# Side-chain substitutions in a minibinder against a DUF2620 protein

The binder covers a surface of helices and loops on its target, a bacterial DUF2620 domain-containing protein. A glycine-rich stretch lies between a largely nonpolar helical patch, edged by an arginine, and loops that mix polar residues with methionine and proline. The 64-residue minibinder meets this surface with two helices.

Target sequence: MRIVIGGQIDKDGIASIVKAQLKDRAEVTIEGDLNAVMAMKAGKYDYYIGACNTGGGGALAMALAILGRSKCATISMPGQIKSDAEIEQEVQAGKVAFGFTAQHKEAVLPILLNAFVTKEEERV

Starting binder: SREELEQLLKNFLKNAVEETEEFKEEMERMKMGKQGERDLEMDIEEIAENGKELIKYIIKELSQ

In silico complex, binder last:
């Protein structure tokens, strides 16, 4: 799977966690938000991950504008992290762009990335 | 086209306002206090940086 890292904060740290957990299951690219989301719309990436201070507009305003609200989810904000089940539900619902508060990267990324693997390996 | 670029800028600003107001409501509901206000201010600065990047892109596209 092809994952692009955007957002405002700690792109290298996020990329490192994704690479360590997914290894050769994913190609990881770091880009600025406009380029990342334009390439997403063009079908060059499967998922967008970005961190900012709130998990919302700083990470996702460009993704919301180009991909649409139905494709985007905030999975944490200061003082609030979605449950594992809620994160899994957002991925299963077809969300492809995810924003979170940068300080939560170690709490949310393991669950988010497991949900990506499950979605990609799903059989019907 | 010029119209598509204008609509993109309008969509970005609309979504930025909606996300900022949703966070403001959430920080009040959760009683985040001064830390919530600081996070909101930083979010606005982050959005502004993306907005500048978008405007540079629009200028470049209109100059071609």
């Amino acid at each position: 799977m092809r994952i692009v890292i955007g957002g405002q904060i700690d792109k290298d740290g996020i990329a490192s966690i994704v690479k360590a957990q997914l290894k050769d299951r994913a190609e990881v690219t770091i880009e600025g938000d406009l380029n990342a989301v334009m390439a997403m719309k063009a079908g060059k990436y499967d998922y967008y991950i970005g961190a900012c201070n709130t998990g919302g507009g700083g990470a996702l305003a460009m993704a919301l504008a180009i991909l649409g609200r139905s494709k985007c989810a905030t999975i944490s904000m200061p003082g609030q992290i979605k449950s594992d089940a809620e994160i899994e539900q957002e991925v299963q619902a077809g969300k492809v762009a995810f924003g979170f508060t940068a300080q939560h990267k170690e709490a949310v990324l393991p669950i988010l990335l497991n949900a990506f693997v499950t979605k990609e390996e799903e059989r019907v | 086209s010029r119209e598509e670029l204008e609509q993109l800028l309008k969509n970005f600003l609309k979504n930025a306002v909606e996300e900022t107001e949703e966070f403001k409501e959430e920080m009040e509901r959760m009683k985040m206090g001064k830390q919530g206000e600081r996070d909101l201010e930083m979010d606005i600065e982050e959005i502004a940086e993306n907005g500048k990047e978008l405007i540079k892109y629009i200028i470049k596209e209109l100059s071609q």

All structures and binding effects described here are computed predictions, not measurements. Each round makes several substitutions in the reference, the best design so far, so its outcome belongs to the whole set. Target residues are labelled as such; all others are the binder's.

## Round 1: Glu26 to Asp, Asp43 to Phe, Asn50 to Leu

On helix 1, Glu26 touches target Met77. On helix 2, Asp43 hydrogen-bonds to target Thr54 and Gly58, and Asn50 to target Asp33. I'd call this set neutral for predicted binding, so the reference stands.

Asp26 keeps its contact, Phe43 lies against target Thr54, Gly56 and Gly57, and Leu50 meets target Gly58 and Met62. Nonpolar packing may offset the lost hydrogen bonds.

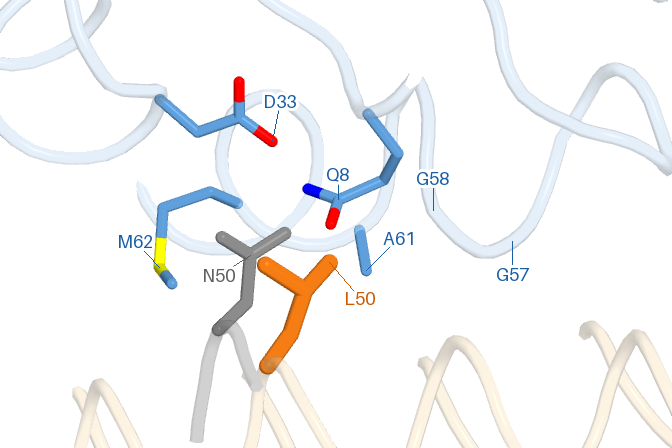
Asn50 to Leu, with the old side chain gray, the new one orange, and target residues including Asp33 and Met62 blue. These views use one predicted model apiece and draw its polar contacts as dashes; the text goes by what most predictions agree on, which may be fewer bonds.

## Round 2: Ala16 to Lys, Glu46 to Leu, Glu53 to Asp

Ala16 and Glu53 graze target Ala61 and Leu34 respectively, while Glu46 touches target Gln8 and hydrogen-bonds to target Asn53. The variant is predicted to perform far worse than the reference and is dropped.

No reliable bound structure emerges. Leucine cannot make Glu46's hydrogen bond, and Lys16 may crowd the interface, but either cause is conjecture.

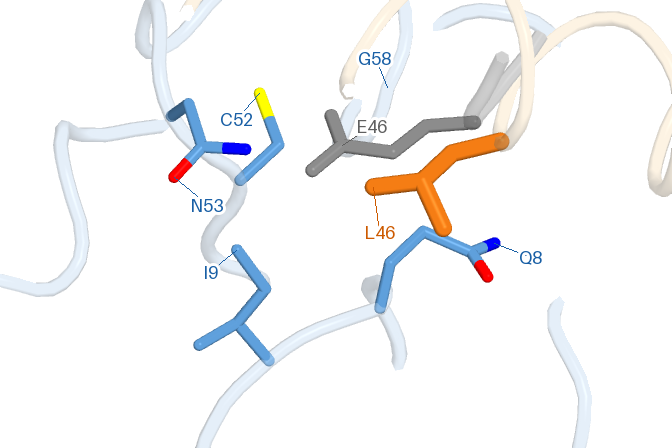
Glu46 to Leu, beside target Gln8, Cys52 and Asn53.

## Round 3: Phe23 to Val, Ile47 to Arg

Phe23 rests on target Thr54 and Pro78, and Ile47 on target Gly57. The modelled interaction weakens, and the reference stays.

Val23 no longer reaches target Pro78. Arg47 still meets target Gly57, but Asn11, Asn15 and Glu19 each lose some packing, suggesting that helix 1 sits less snugly.

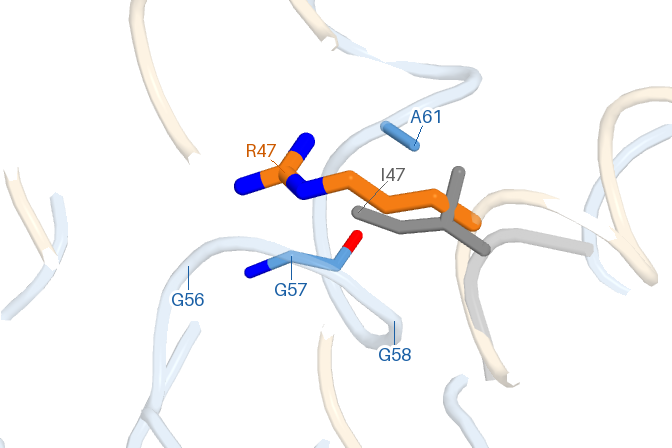
Ile47 to Arg, beside target Gly57, Gly58 and Ala61.

## Round 4: Asn15 to His, Phe23 to Leu

Asn15 touches target Leu64 and hydrogen-bonds to target Arg69; Phe23 spans target Thr54 and Pro78. With this pair in place, the binder is predicted to fall far short of the reference, and neither is kept.

Its placement is uncertain. Histidine may be too bulky here, and leucine may replace a flat ring poorly.

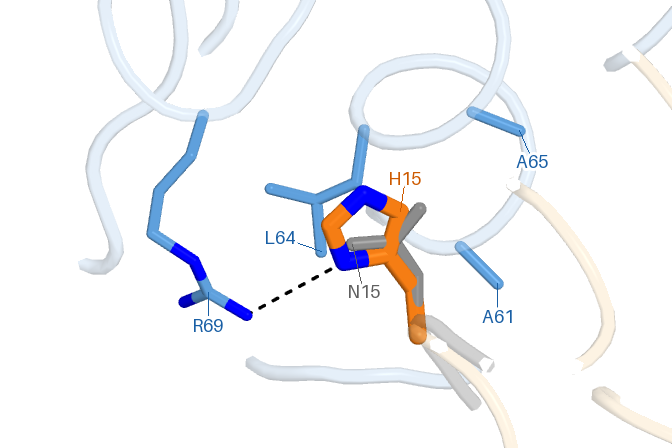
Asn15 to His, near target Leu64, Ala65 and Arg69.

## Round 5: Glu19 to Tyr, Asp39 to Glu

Glu19 contacts target Gly57 and Leu64 and forms a salt bridge with target Arg69. Asp39 skims target Asn53, Thr54 and Pro78. When these substitutions go in, predicted affinity falls, so both are discarded.

The new contacts cannot be assigned reliably, though removing a negative charge beside the target's arginine is a plausible cost.

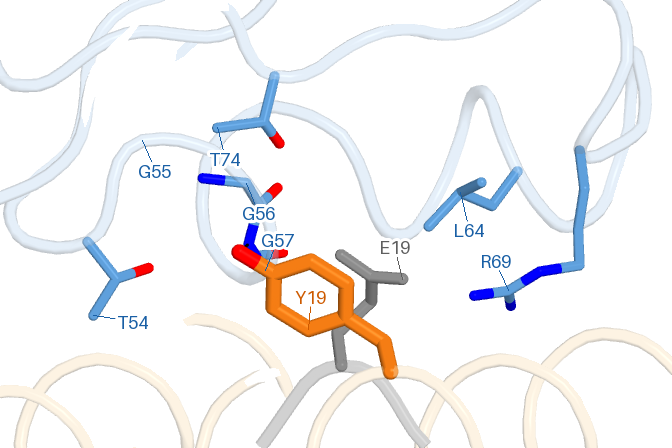
Glu19 to Tyr, near target Gly57, Leu64 and Arg69.

## Round 6: Asn15 to Asp, Glu26 to Met

Asn15 meets target Leu64 and Arg69, and Glu26 lies against target Met77. The binder bearing this pair is predicted to engage less tightly than the reference, which stands.

Asp15 gains a salt bridge to target Arg69 and a hydrogen bond to the backbone of target Ala65. Met26 keeps the old contact, but Met30 leaves target Gly79 and Gln80. Partly burying a charge may cost more than the new bonds repay.

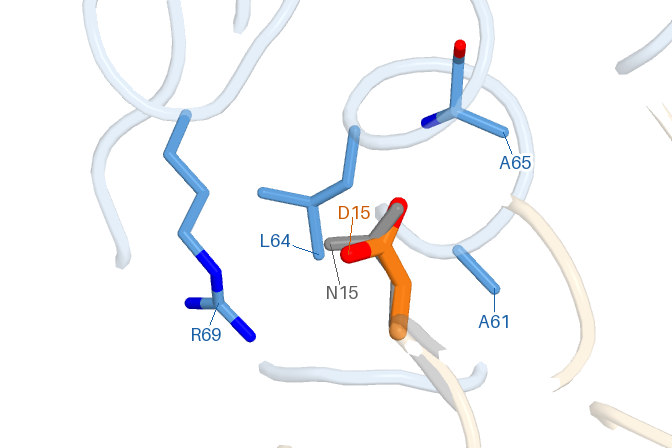
Asn15 to Asp, near target Leu64, Ala65 and Arg69.

## Round 7: Glu25 to Lys, Glu26 to Asp

Glu25 has no consistent target contact, while its helix 1 neighbour Glu26 touches target Met77. I'd call this pair a winner for predicted binding, and it becomes the reference.

Lys25 stays off the target. Phe23 and Met30 join Asp26 around target Met77, although Met30 loses target Gln80. The shorter side chain may let that loop settle closer, but Asp26 also appears in neutral round 1, and Lys25's charge reversal could contribute.

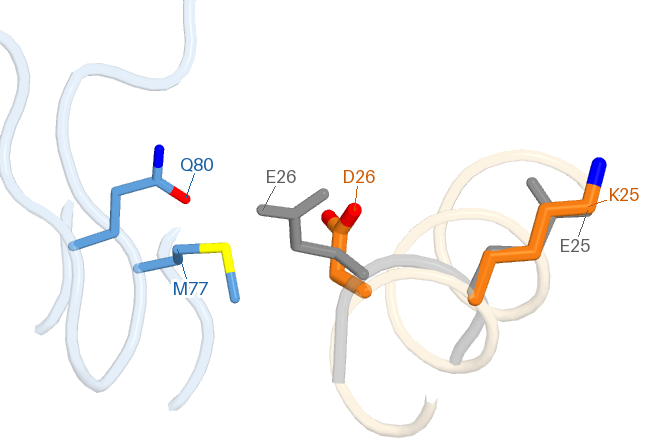
Glu26 to Asp and Glu25 to Lys, with target Met77 and Gln80.

## Round 8: Asn15 to Val, Asp39 to Tyr, Asn50 to Leu

Asn15 and Asn50 hydrogen-bond to target Arg69 and Asp33 respectively, while Asp39 only brushes the target's loops. The variant is predicted to perform better than the reference and replaces it.

Val15 nestles among target Ala61, Leu64 and Ala65. Tyr39 reaches target Thr54 and Pro78, and Leu50 covers target Asp33, Gly58 and Met62. Glu19 trades its salt bridge for a hydrogen bond to the backbone of target Gly57. Burying more nonpolar surface probably outweighs the polar bonds given up.

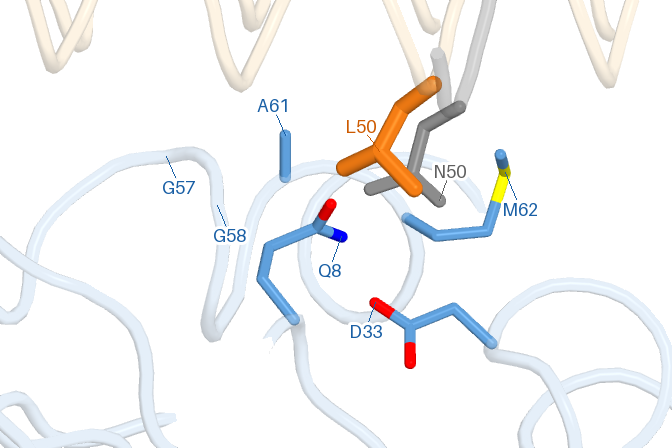
Asn50 to Leu, beside target Asp33, Gly58 and Met62.

## Round 9: Val15 to Tyr, Asp43 to Gln, Leu54 to Lys

Val15 sits on the target's nonpolar patch, Asp43 hydrogen-bonds to target Thr54 and Gly57, and Leu54 grazes target Leu34 and Met62. The modelled interaction weakens greatly, and the set is dropped.

There is no dependable complex to inspect. Tyr15 may be too large for its site, and Lys54 may put charge near nonpolar surface.

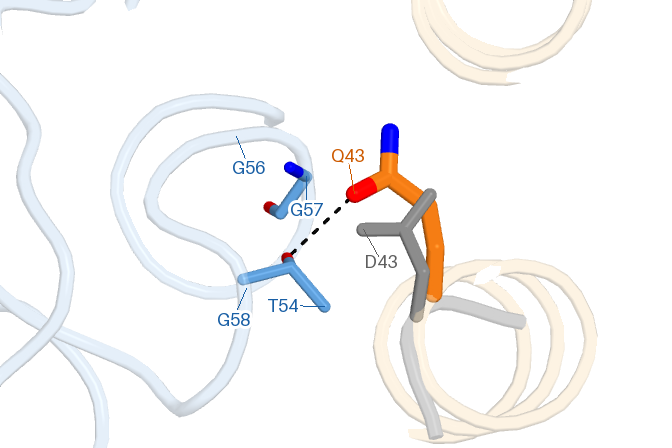
Asp43 to Gln, beside target Thr54, Gly56 and Gly57.

## Round 10: Val17 to Ala, Thr20 to Ile, Glu22 to Ile

None of these helix 1 residues contacts the target steadily. With the substitutions in place, the binder is predicted to roughly match the reference, which is retained.

Ala17 and Ile20 remain outside the interface, and Ile22 only brushes target Arg69, which probably explains the indifference.

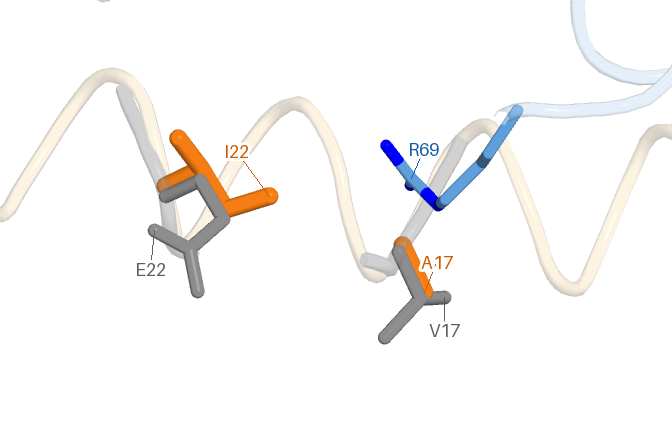
Glu22 to Ile and Val17 to Ala, with target Arg69.

## Round 11: Val15 to Leu, Met42 to Thr, Ile47 to Lys

Val15 contacts target Ala61, Leu64 and Ala65, Met42 target Asn53, and Ile47 target Gly57. When this set goes in, predicted affinity falls sharply, so it is not kept.

Thr42 and Lys47 retain the old partners, but Leu15 exchanges both alanines for target Arg69, and Glu19 leaves target Gly56 and Gly57. Extra bulk at position 15 or charge at 47 may disturb the close approach.

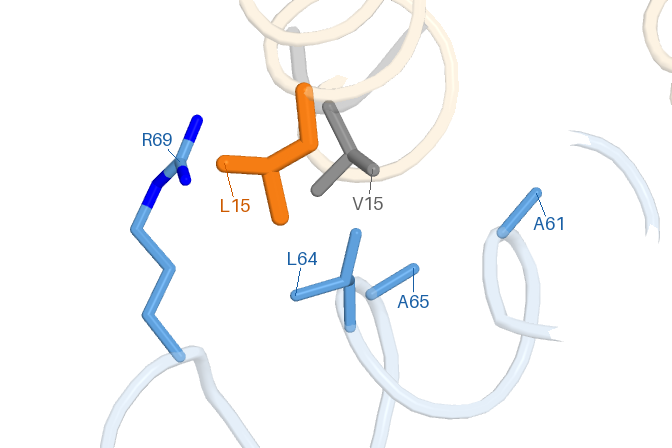
Val15 to Leu, near target Ala61, Leu64, Ala65 and Arg69.

## Round 12: Ile47 to Val, Tyr57 to Ile

On helix 2, Ile47 touches target Gly57 and Tyr57 rests on target Leu34. The binder bearing this pair is predicted to engage far less tightly than the reference and is set aside.

Both smaller residues keep the same partners, so the contacts do not explain the drop. The lost volume might loosen packing within the binder.

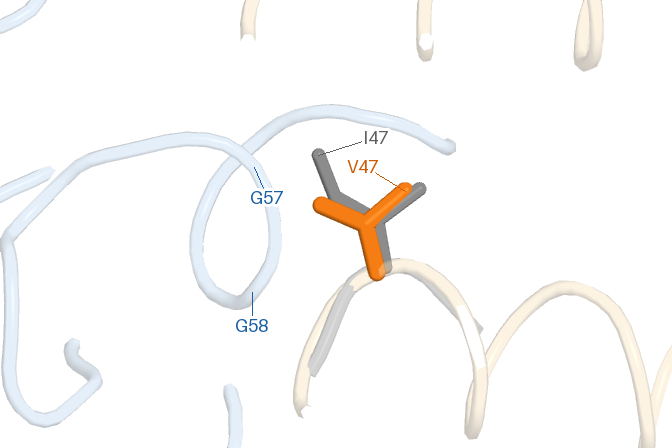
Ile47 to Val, beside target Gly57 and Gly58.

## Round 13: Asp43 to Leu, Glu49 to Arg

Asp43 hydrogen-bonds to target Thr54 and the backbone of target Gly57; Glu49 has no lasting partner on the target. I'd call this pair a winner for predicted binding, and both carry forward.

Leu43 lies against the same target residues, and Arg49 hydrogen-bonds to target Gln8. Glu19 swaps its backbone bond for the earlier salt bridge, and Phe23 regains target Pro78. Leucine may cover this surface without the cost of stripping water from a charge, while arginine's length adds polar reach.

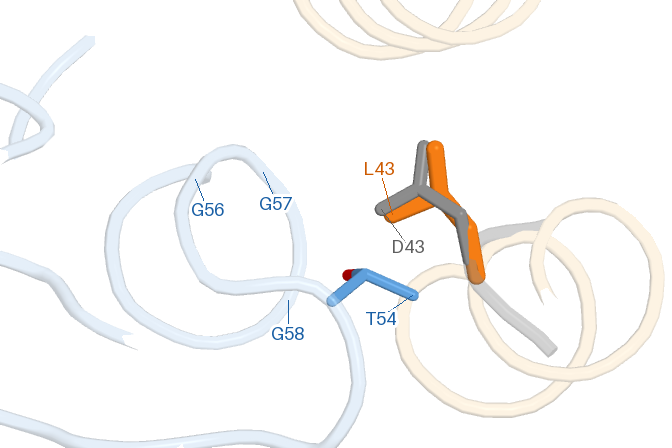
Asp43 to Leu, beside target Thr54, Gly56 and Gly57.

## Round 14: Val15 to Leu, Glu19 to Lys, Phe23 to Tyr

Val15 occupies the target's nonpolar patch, Glu19 pairs with target Arg69, and Phe23 spans target Thr54 and Pro78. The variant is predicted to perform far worse than the reference and is discarded.

Leu15 keeps valine's partners. Lys19 loses the salt bridge, which Glu22 takes over, and Tyr23 bonds to the backbone of target Thr54 but leaves target Pro78. Met42 and Glu46 also lose contacts with target Asn53. Positive charge near the target's arginine and a shifted ring may both contribute.

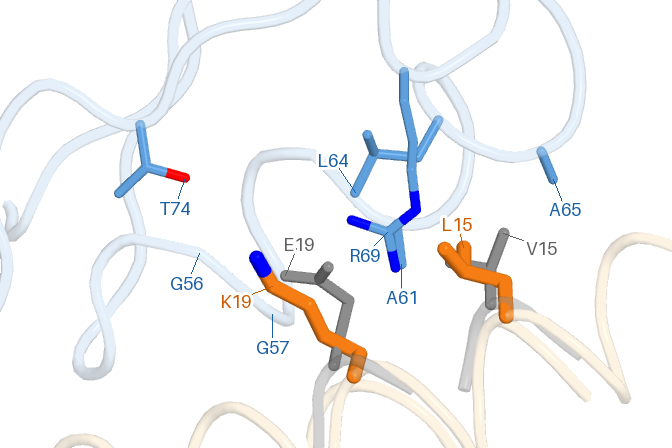
Val15 to Leu and Glu19 to Lys, near target Gly56, Leu64 and Arg69.

## Round 15: Glu19 to Leu, Tyr39 to Val, Tyr57 to Val

Glu19 meets target Gly57, Leu64 and Arg69, while Tyr39 and Tyr57 rest on target Pro78 and Leu34 respectively. The modelled interaction is much weaker, leaving the reference unchanged.

Leu19 keeps only target Leu64, and Glu22 again picks up the salt bridge. Both valines retain their partners but probably cover less surface than the rings.

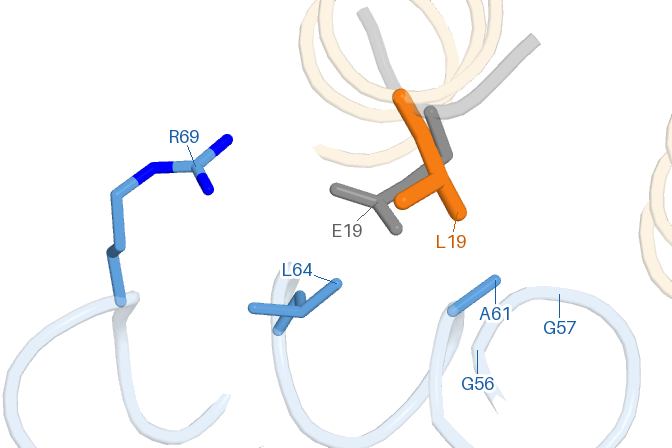
Glu19 to Leu, near target Gly57, Leu64 and Arg69.

## Round 16: Tyr39 to Asp, Leu50 to Asn

Tyr39 touches target Pro78, and Leu50 covers target Asp33 and Met62. With these two starting residues restored, the binder is predicted to underperform the reference, so neither is kept.

Asp39 still reaches target Pro78, while Asn50 touches target Met62 and hydrogen-bonds to the backbone of target Gly58. Nonpolar coverage at one or both positions seems worth more than that bond.

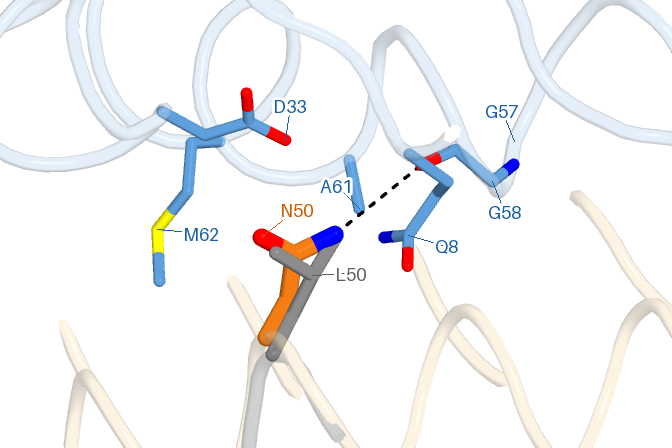
Leu50 to Asn, beside target Asp33, Gly58 and Met62.

## Round 17: Phe23 to Lys, Ile47 to Ser

Phe23 lies across target Thr54 and Pro78, while Ile47 now only grazes target Gly57. When this pair goes in, predicted affinity falls steeply, and the reference holds.

Lys23 merely brushes target Met77, Ser47 remains marginal, and Val15 loses target Ala61 and Ala65. Removing the ring may unseat helix 1, and serine may support the binder's fold poorly.

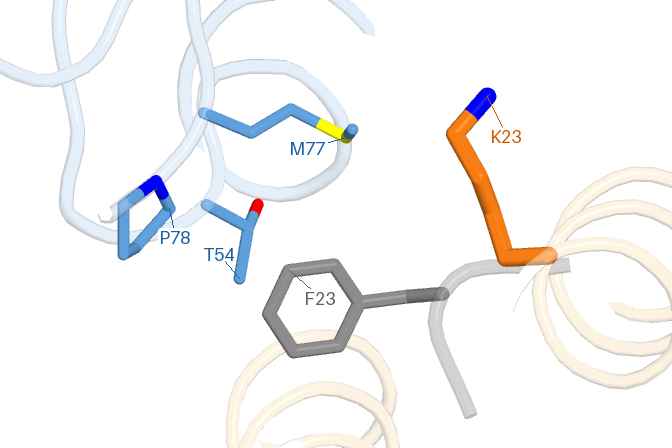
Phe23 to Lys, near target Thr54, Met77 and Pro78.

## The resulting design

The best design comes from round 13 and is predicted to bind far better than the start, with a confidently modelled interface. It carries Asn15 to Val, Glu25 to Lys, Glu26 to Asp, Asp39 to Tyr, Asp43 to Leu, Glu49 to Arg and Asn50 to Leu.

Final binder: SREELEQLLKNFLKVAVEETEEFKKDMERMKMGKQGERYLEMLIEEIARLGKELIKYIIKELSQ

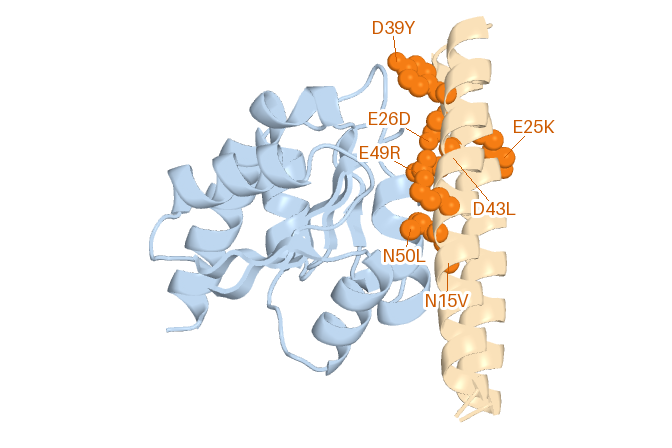
The whole final complex, with the target pale blue, the binder pale orange, and side chains that differ from the start as orange spheres.

## What this target wants from a binder

No substitution is tested alone, so these preferences are inferences. On helix 1, the predictions favor a compact nonpolar residue, Val15, against target Ala61, Leu64 and Ala65, with the unvaried Leu8 and Phe12 extending that patch. Acidic Glu18 and Glu19 pair with target Arg69. Phe23 lays a ring across target Thr54 and Pro78, while Asp26 and Met30 meet target Met77.

On helix 2, they favor leucine at 43, over target Thr54 and Gly57, and at 50, against target Met62. Tyrosines at 39 and 57 cover target Pro78 and Leu34, and Ile47 seems worth keeping despite its slight contact. Polar side chains suit target Asn53 and Gln8, which hydrogen-bond to Glu46 and Arg49 respectively.

The predictions disfavor sets that put a larger or charged residue at 15, remove the acid at 19 or 46, replace Phe23 or Ile47, or shrink the tyrosines. A new hydrogen bond or salt bridge is no assurance of better predicted binding, especially when packing is lost elsewhere.